A phenylalanine, the only one at this binding site, sits in a loop near the start of the target, a WxcM-like domain-containing protein from Prevotellaceae (the sequence may be one domain of it). The binder is an antibody Fv, numbered sequentially along each chain. All structures and effects on binding here are computed by a structure prediction model, not measured.

Target: MEKKEEIILLPKIFDPRGSLTVTEEMKNIPFHIHRVEYLYGICQGKELEKYTEKESYKFYVALSGSFRITIQEDDDTKRDYMLNRPYQGLLIQGDTHYSIHDFSNGVVCLEIE

Starting design: VH: QVQLQQSDAELVKPGASVKISCKASGYLSRGLIMHWAKQKPEQGLEWIGYINANTGETKYNEKFKGKATLTADKSSSTAYMQLNSLTSEDSAVYFCKRENSIHWGQGTTLTVSS VL: DIQMTQSPASLSVSVGETVTITCRASENINYNLAWYQQKQGKSPQLLVYAADDLIDGVPSRFSGSGSGTQYSLKINSLQSEDFGSYYCQHSKDYILTFGGGTRLEIK

Predicted complex (target, then binder):
């Protein structure tokens, strides 16, 4: 069964005063950006159950801290991804069930759809 | 795993054209840029250019303008590179590679012989 | 256009030795540099991203460093599987620039 998710490496442009990372629709992610959400102030132990609908995409980045995404392929198969870099994201194709969990203290979880 | 499957090796005569394909297995081709690179035997890698499979946008290394033409077919998740007016200098392995991904195609060997 | 100069072009070393490969850019590239390993007859494999971020699964004997115009890949305690070719790569606005490569051979 083909995977519906992929780690995307985004550019990191270093400056001594701070680094820059760019996400560009239809260039380094394969969809038009319609909505940007970021989750912060997350209670320890919080777990989110998610589903990306058919013909939709989700893209997740840890802007600070870390979190884990578990992809549920079927009852016996799960794949885990740790996100802990602001220049690395997980792209999730539609019709995918997943959970987001193991949020670190002070995490900012970016979701682009 | 996403795999990039390139077409088989080609043996062609000088002056001919060839079209090399790169098909993404499980590929989400909308907006992701596909790069192409050339590697002559025992030599380094040269960037040829890219195509954005969703928009059709291309950009070429100046050295390859007129030599290479990049196209894509969204419905088949396949990118193509056509090489024209072949000479022995075009004998090389050609790779496709997705933008911001660890995945490269396996390479397509082109041999141009008289 | 940005030029990437990679040195040395080739190197003969023994298993267990430490190797440093250098890339010099014609202008500041702000850590936007990757390192690849390529075995004979195979596709390049990414080792290091963003100058110093080691890709998951790559042995810790590999490390990247540098800033500005000068970057290095260091391989400590070489293993037999480390012989092959190494390339640096810079990218800007989706344009890729490769270094000339370093052929690492067994002495």

The light chain initially meets target Phe14, Glu24, Arg85 and Tyr87. The heavy chain meets target Glu6, Ile8, Leu9 and the loop from Met26 to Pro30.

## Candidate 1: light-chain Asn30Asp

In CDR-L1, Asn30 rests against target Phe14, and their backbones share a hydrogen bond. With Asp, the ranking is essentially unchanged, so the starting design remains the running best. Asp keeps both interactions and adds target Ile13. A backbone bond can plausibly survive such a similar side chain.

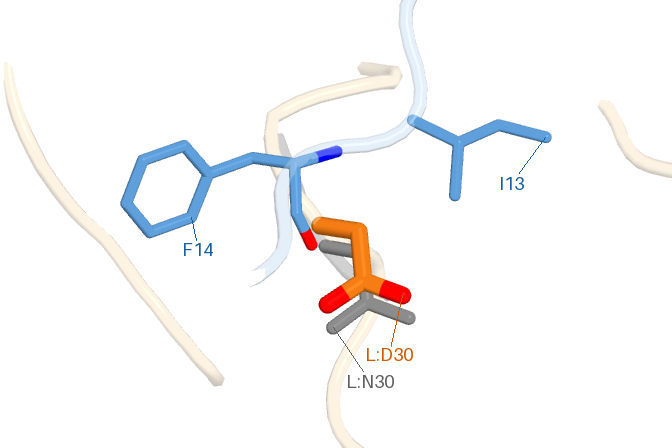
Light-chain Asn30Asp beside target Ile13 and Phe14, with the old side chain gray, the new one orange and target residues blue. Throughout, dashed lines are the polar contacts of just the one model drawn; the text counts only contacts that most of the models share.

## Candidate 2: heavy-chain Leu32Glu

Leu32, in CDR-H1, lies against target Asn28, Ile29 and Pro30. The model finds the mutant about as likely to bind, and it is not kept. Glu makes no lasting contact, while heavy-chain Tyr27 gains target Gln93 and heavy-chain Leu28 gains target Glu6. The leucine's packing may be minor or compensated.

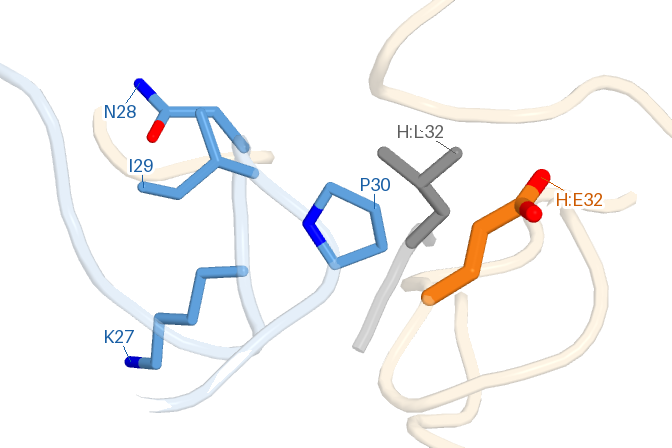
Heavy-chain Leu32Glu with target Lys27, Asn28, Ile29 and Pro30.

## Candidate 3: light-chain Asn30Lys

Lys replaces the Asn that touches and hydrogen-bonds to target Phe14. This candidate ranks higher and becomes the running best. Lys keeps the backbone bond and lies against target Ile13 and Phe14, while heavy-chain Tyr27 reaches target Gln93. Its long aliphatic stem may suit these hydrophobic residues, but Asp touches them too, so the contacts alone do not explain the gain.

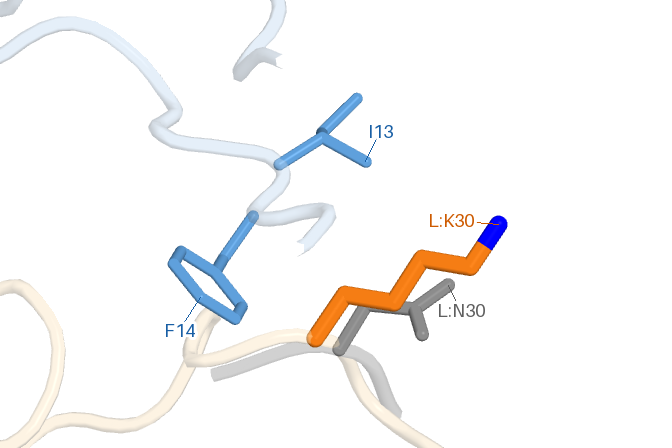
Light-chain Asn30Lys beside target Ile13 and Phe14.

## Candidate 4: heavy-chain Gly31Ile/light-chain Tyr94Ile

Heavy-chain Gly31 grazes target Met26, Lys27, Ile29 and Pro30. Light-chain Tyr94, in CDR-L3, hydrogen-bonds to target Glu24 and leans on Lys27. The pair is far less likely to bind, by the model, and is dropped. The binder cannot be placed with confidence. Crowding at the glycine's position, loss of the tyrosine hydroxyl, or both could be responsible.

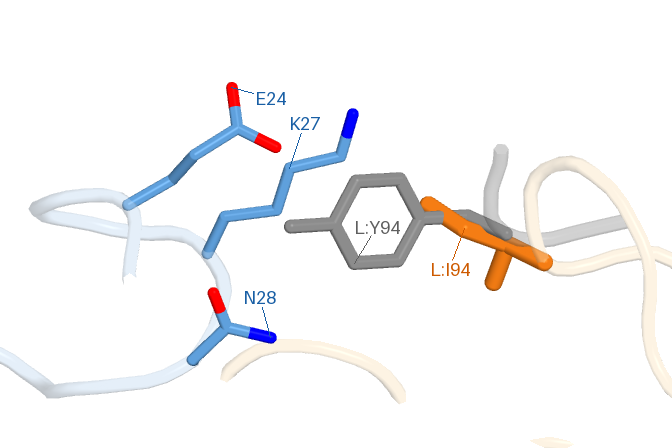
Light-chain Tyr94Ile with target Glu24, Lys27 and Asn28.

## Candidate 5: heavy-chain Gly31Tyr/light-chain Lys30Asp

Heavy-chain Gly31 skims the target's Met26–Pro30 loop, and light-chain Lys30 covers target Ile13 and Phe14. Together the mutations are expected to hurt greatly, and neither is kept. Tyr touches target Pro30, while Asp holds Phe14 but loses Ile13. Giving up Lys probably costs something, and a ring may also crowd the loop.

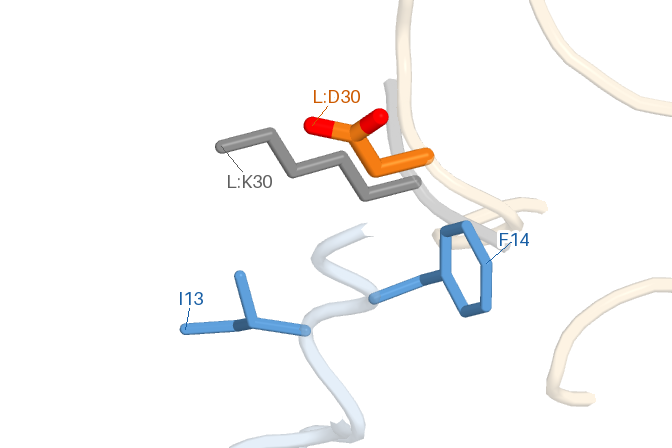
Light-chain Lys30Asp beside target Ile13 and Phe14.

## Candidate 6: heavy-chain Gly31Phe/light-chain Lys30Asp

The same residues change, the glycine near target Pro30 and the lysine on target Ile13 and Phe14. The result ranks far lower than the running best, which stands. Phe meets target Met26 and Pro30, and Asp retains the lysine's contacts. Every bulky replacement of heavy-chain Gly31 accompanies a large drop, suggesting limited room, though none is tested alone.

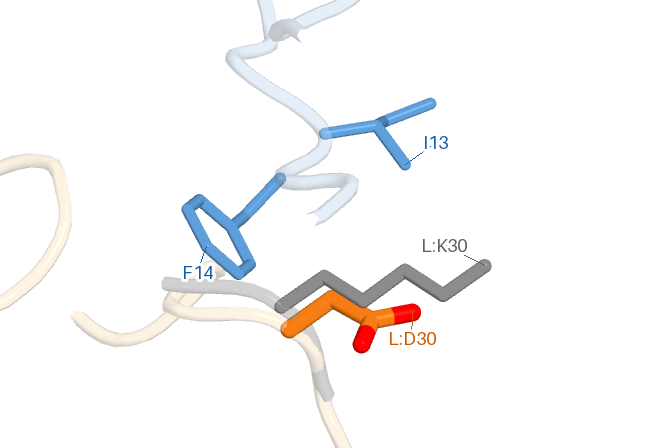
Light-chain Lys30Asp with target Ile13 and Phe14.

## Candidate 7: light-chain Asn32Gln

Asn32, in CDR-L1, only brushes target Pro11 and Lys12. Gln is expected to help and joins the running best. It settles against target Ile13, probably because an extra methylene extends its reach while preserving the neutral amide.

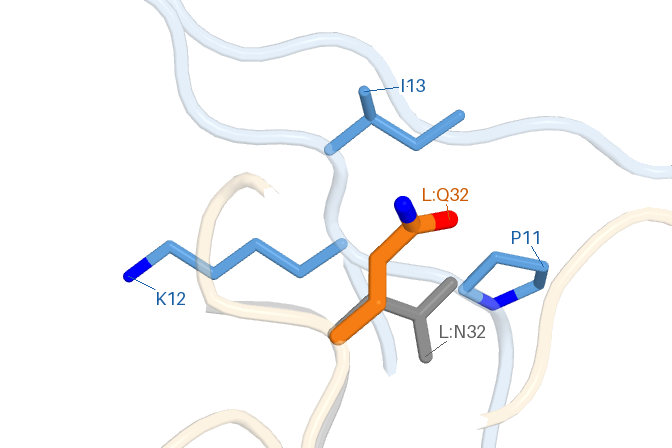
Light-chain Asn32Gln near target Pro11, Lys12 and Ile13.

## Candidate 8: light-chain Asp53Lys

In CDR-L2, Asp53 forms a salt bridge with target Arg85 and a hydrogen bond with Tyr87, nestling against both. Reversing its charge makes the design much less likely to bind, by the model, so Asp stays. Lys scarcely reaches target Arg85. Light-chain Ala50 also loses target Tyr87, and heavy-chain Asn100 loses its bond to the backbone of target Asn28. Replacing a charge pair with two positive groups is the likely cause.

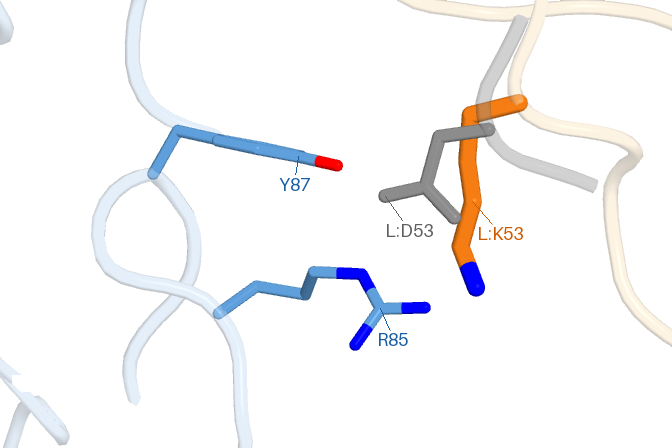
Light-chain Asp53Lys with target Arg85 and Tyr87.

## Candidate 9: light-chain Tyr94Leu

Tyr94 hydrogen-bonds to target Glu24 and lies along Glu24, Lys27 and Asn28. The Leu variant ranks lower and is set aside. Leu finds no stable partner, heavy-chain Leu32 loses target Asn28 and Ile29, and heavy-chain Asn100 loses its bond to target Asn28. This polar patch seems to need the tyrosine's reach and hydroxyl, which both Leu and Ile lack.

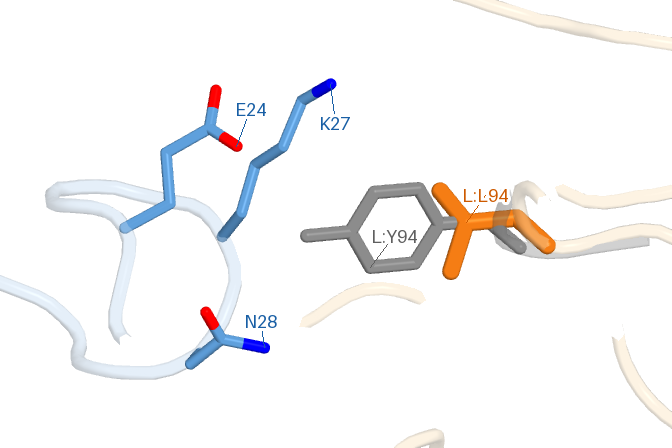
Light-chain Tyr94Leu with target Glu24, Lys27 and Asn28.

## Candidate 10: heavy-chain Glu99Gln/Asn100Gly

In CDR-H3, Glu99 makes glancing contact with target Lys27 and Asn28. Asn100 touches target Ile8 and Leu9 and hydrogen-bonds to the backbones of Leu9 and Asn28. By the model, the double mutant is more likely to bind, and it becomes the running best. Gln rests on target Asn28, while Gly keeps only the backbone bond to Leu9. Removing a charge may ease burial, or glycine may relax the loop; their contributions cannot be separated.

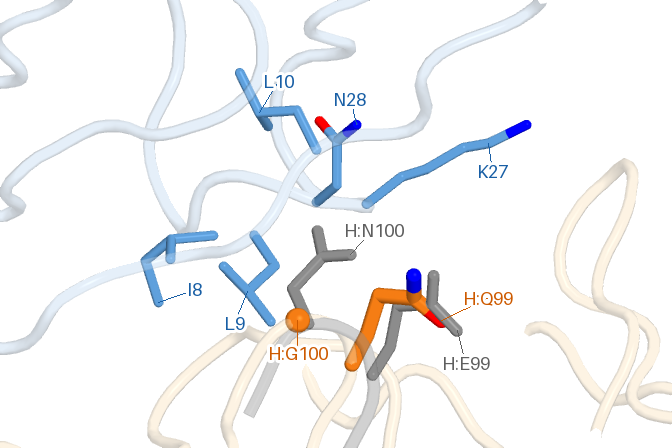
Heavy-chain Glu99Gln/Asn100Gly with target Ile8, Leu9, Leu10, Lys27 and Asn28.

## Candidate 11: heavy-chain Tyr27Gly/Leu32Ala

Tyr27, in CDR-H1, spreads over target Lys4, Glu5, Glu6 and Gln93, while Leu32 meets target Asn28, Ile29 and Pro30. Trimming both leaves the ranking about level, and neither mutation is adopted. Gly merely skirts target Tyr57 and Gln93, and Ala grazes Pro30. The lost packing apparently carries little weight.

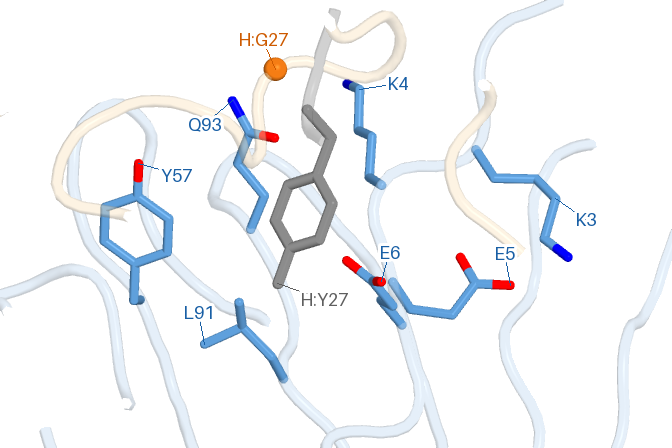
Heavy-chain Tyr27Gly near target Lys4, Glu5, Glu6, Tyr57 and Gln93.

## Candidate 12: light-chain Tyr49Ile/Tyr94Leu

Framework Tyr49 contacts target Leu9, Leu10 and Tyr87 and hydrogen-bonds to the Leu10 backbone. Tyr94 holds target Glu24, Lys27 and Asn28. The combination is expected to hurt and is discarded. Ile keeps target Leu9 and Tyr87 but loses Leu10, and Leu again has no steady partner. Heavy-chain Leu32 loses target Asn28 and Ile29, though light-chain Asp56 gains a salt bridge to target Arg85. Since Tyr94Leu already ranks lower alone, the effect of Tyr49Ile remains uncertain.

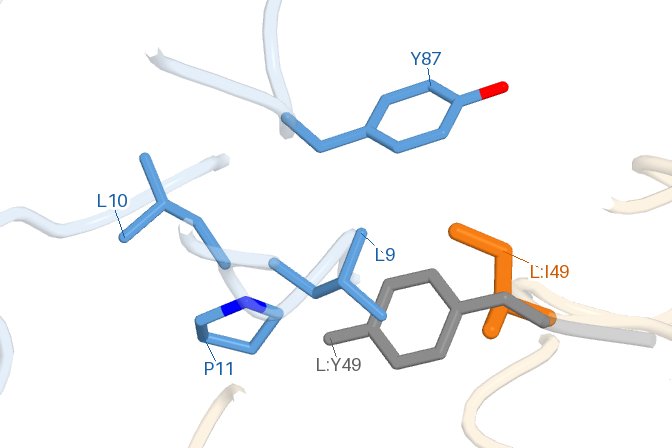
Light-chain Tyr49Ile with target Leu9, Leu10, Pro11 and Tyr87.

## Candidate 13: heavy-chain Ser29Leu/Arg30Thr

In CDR-H1, Ser29 has no regular target partner, and Arg30 just brushes target Pro30. The model sees little difference, so the running best is retained. Neither replacement engages the target consistently, suggesting that both positions are peripheral.

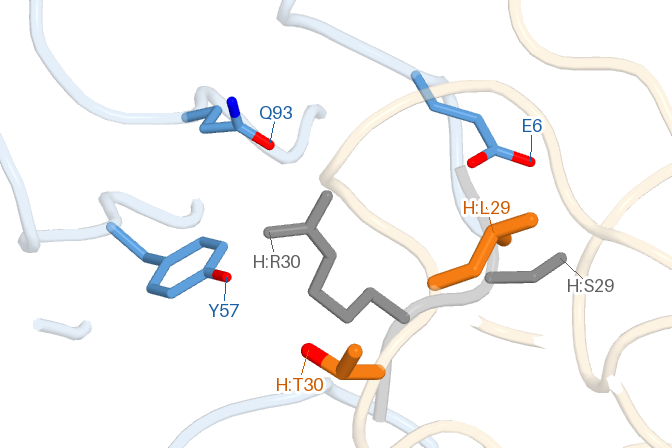
Heavy-chain Ser29Leu/Arg30Thr with target Glu6, Tyr57 and Gln93.

## Candidate 14: heavy-chain His103Asn

His103, in CDR-H3, lightly touches target Glu6. This candidate ranks about even and is not carried forward. Asn makes no persistent contact, so the histidine's touch is probably dispensable. A new salt bridge between heavy-chain Glu57 and target Lys27 brings no evident net gain.

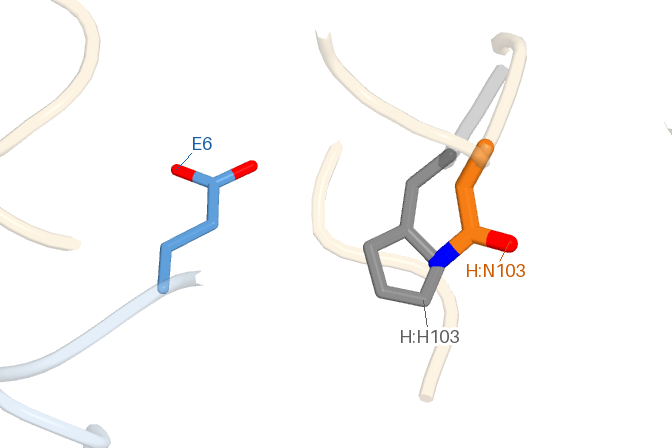
Heavy-chain His103Asn near target Glu6.

## Candidate 15: heavy-chain Tyr27Gly

Here the ring lying on target Lys4, Glu5, Glu6 and Gln93 is removed alone. The mutation is expected neither to help nor to hurt appreciably, and Tyr stays. The glycine backbone hydrogen-bonds to target Gln93, while heavy-chain Gly26 loses its bond to target Glu2. This edge of the interface seems able to rearrange cheaply.

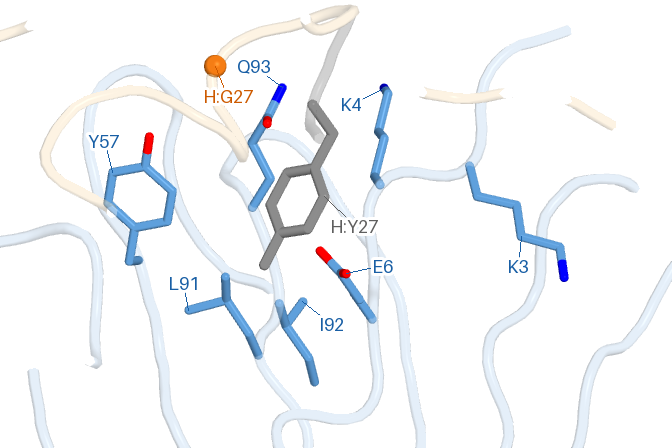
Heavy-chain Tyr27Gly near target Lys4, Glu6, Tyr57 and Gln93.

## Candidate 16: heavy-chain Ser29Leu/Leu32Ala

Ser29 lacks a steady contact, whereas Leu32 sits against target Asn28, Ile29 and Pro30. The pair is about as likely to bind, by the model, and is left out. The new Leu stays unengaged, and Ala only skims target Lys27 and Pro30. As with Glu, losing the packing at heavy-chain position 32 appears tolerable.

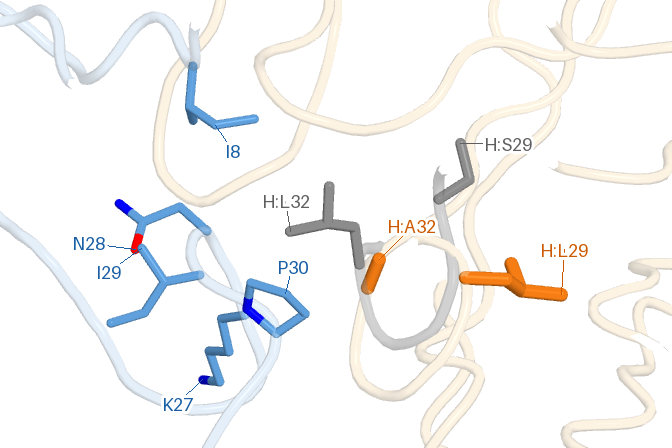
Heavy-chain Ser29Leu/Leu32Ala with target Ile8, Lys27, Asn28, Ile29 and Pro30.

## The final design

The overall best is candidate 10, carrying light-chain Asn30Lys/Asn32Gln and heavy-chain Glu99Gln/Asn100Gly. It ranks far higher than the start, and its predicted interface is confident.

Final design: VH: QVQLQQSDAELVKPGASVKISCKASGYLSRGLIMHWAKQKPEQGLEWIGYINANTGETKYNEKFKGKATLTADKSSSTAYMQLNSLTSEDSAVYFCKRQGSIHWGQGTTLTVSS VL: DIQMTQSPASLSVSVGETVTITCRASENIKYQLAWYQQKQGKSPQLLVYAADDLIDGVPSRFSGSGSGTQYSLKINSLQSEDFGSYYCQHSKDYILTFGGGTRLEIK

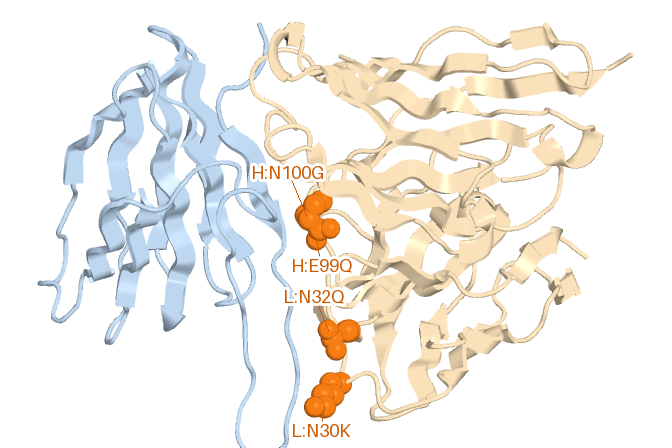
The whole final complex, with the target pale blue, the binder pale orange and side chains that differ from the start as orange spheres.

## What the target wants

The predictions favor an acidic side chain at light-chain 53, facing target Arg85 and Tyr87, and tyrosine at light-chain 94, bonding to target Glu24. Along target Ile13 and Phe14, they favor long side chains with polar tips: Lys at light-chain 30 and Gln at light-chain 32. In CDR-H3 they favor Gln99 with Gly100, which meet target Asn28 and the Leu9 backbone.

Heavy-chain Arg98 and Ser101 bond to target Glu6 in both the starting and final models but are untested, and light-chain Tyr49 is never changed alone. Heavy-chain positions 27, 29, 30, 32 and 103 tolerate the replacements tried.

The predictions argue against lysine at light-chain 53, aliphatic replacements for light-chain Tyr94 and, less certainly, anything bulky in place of heavy-chain Gly31.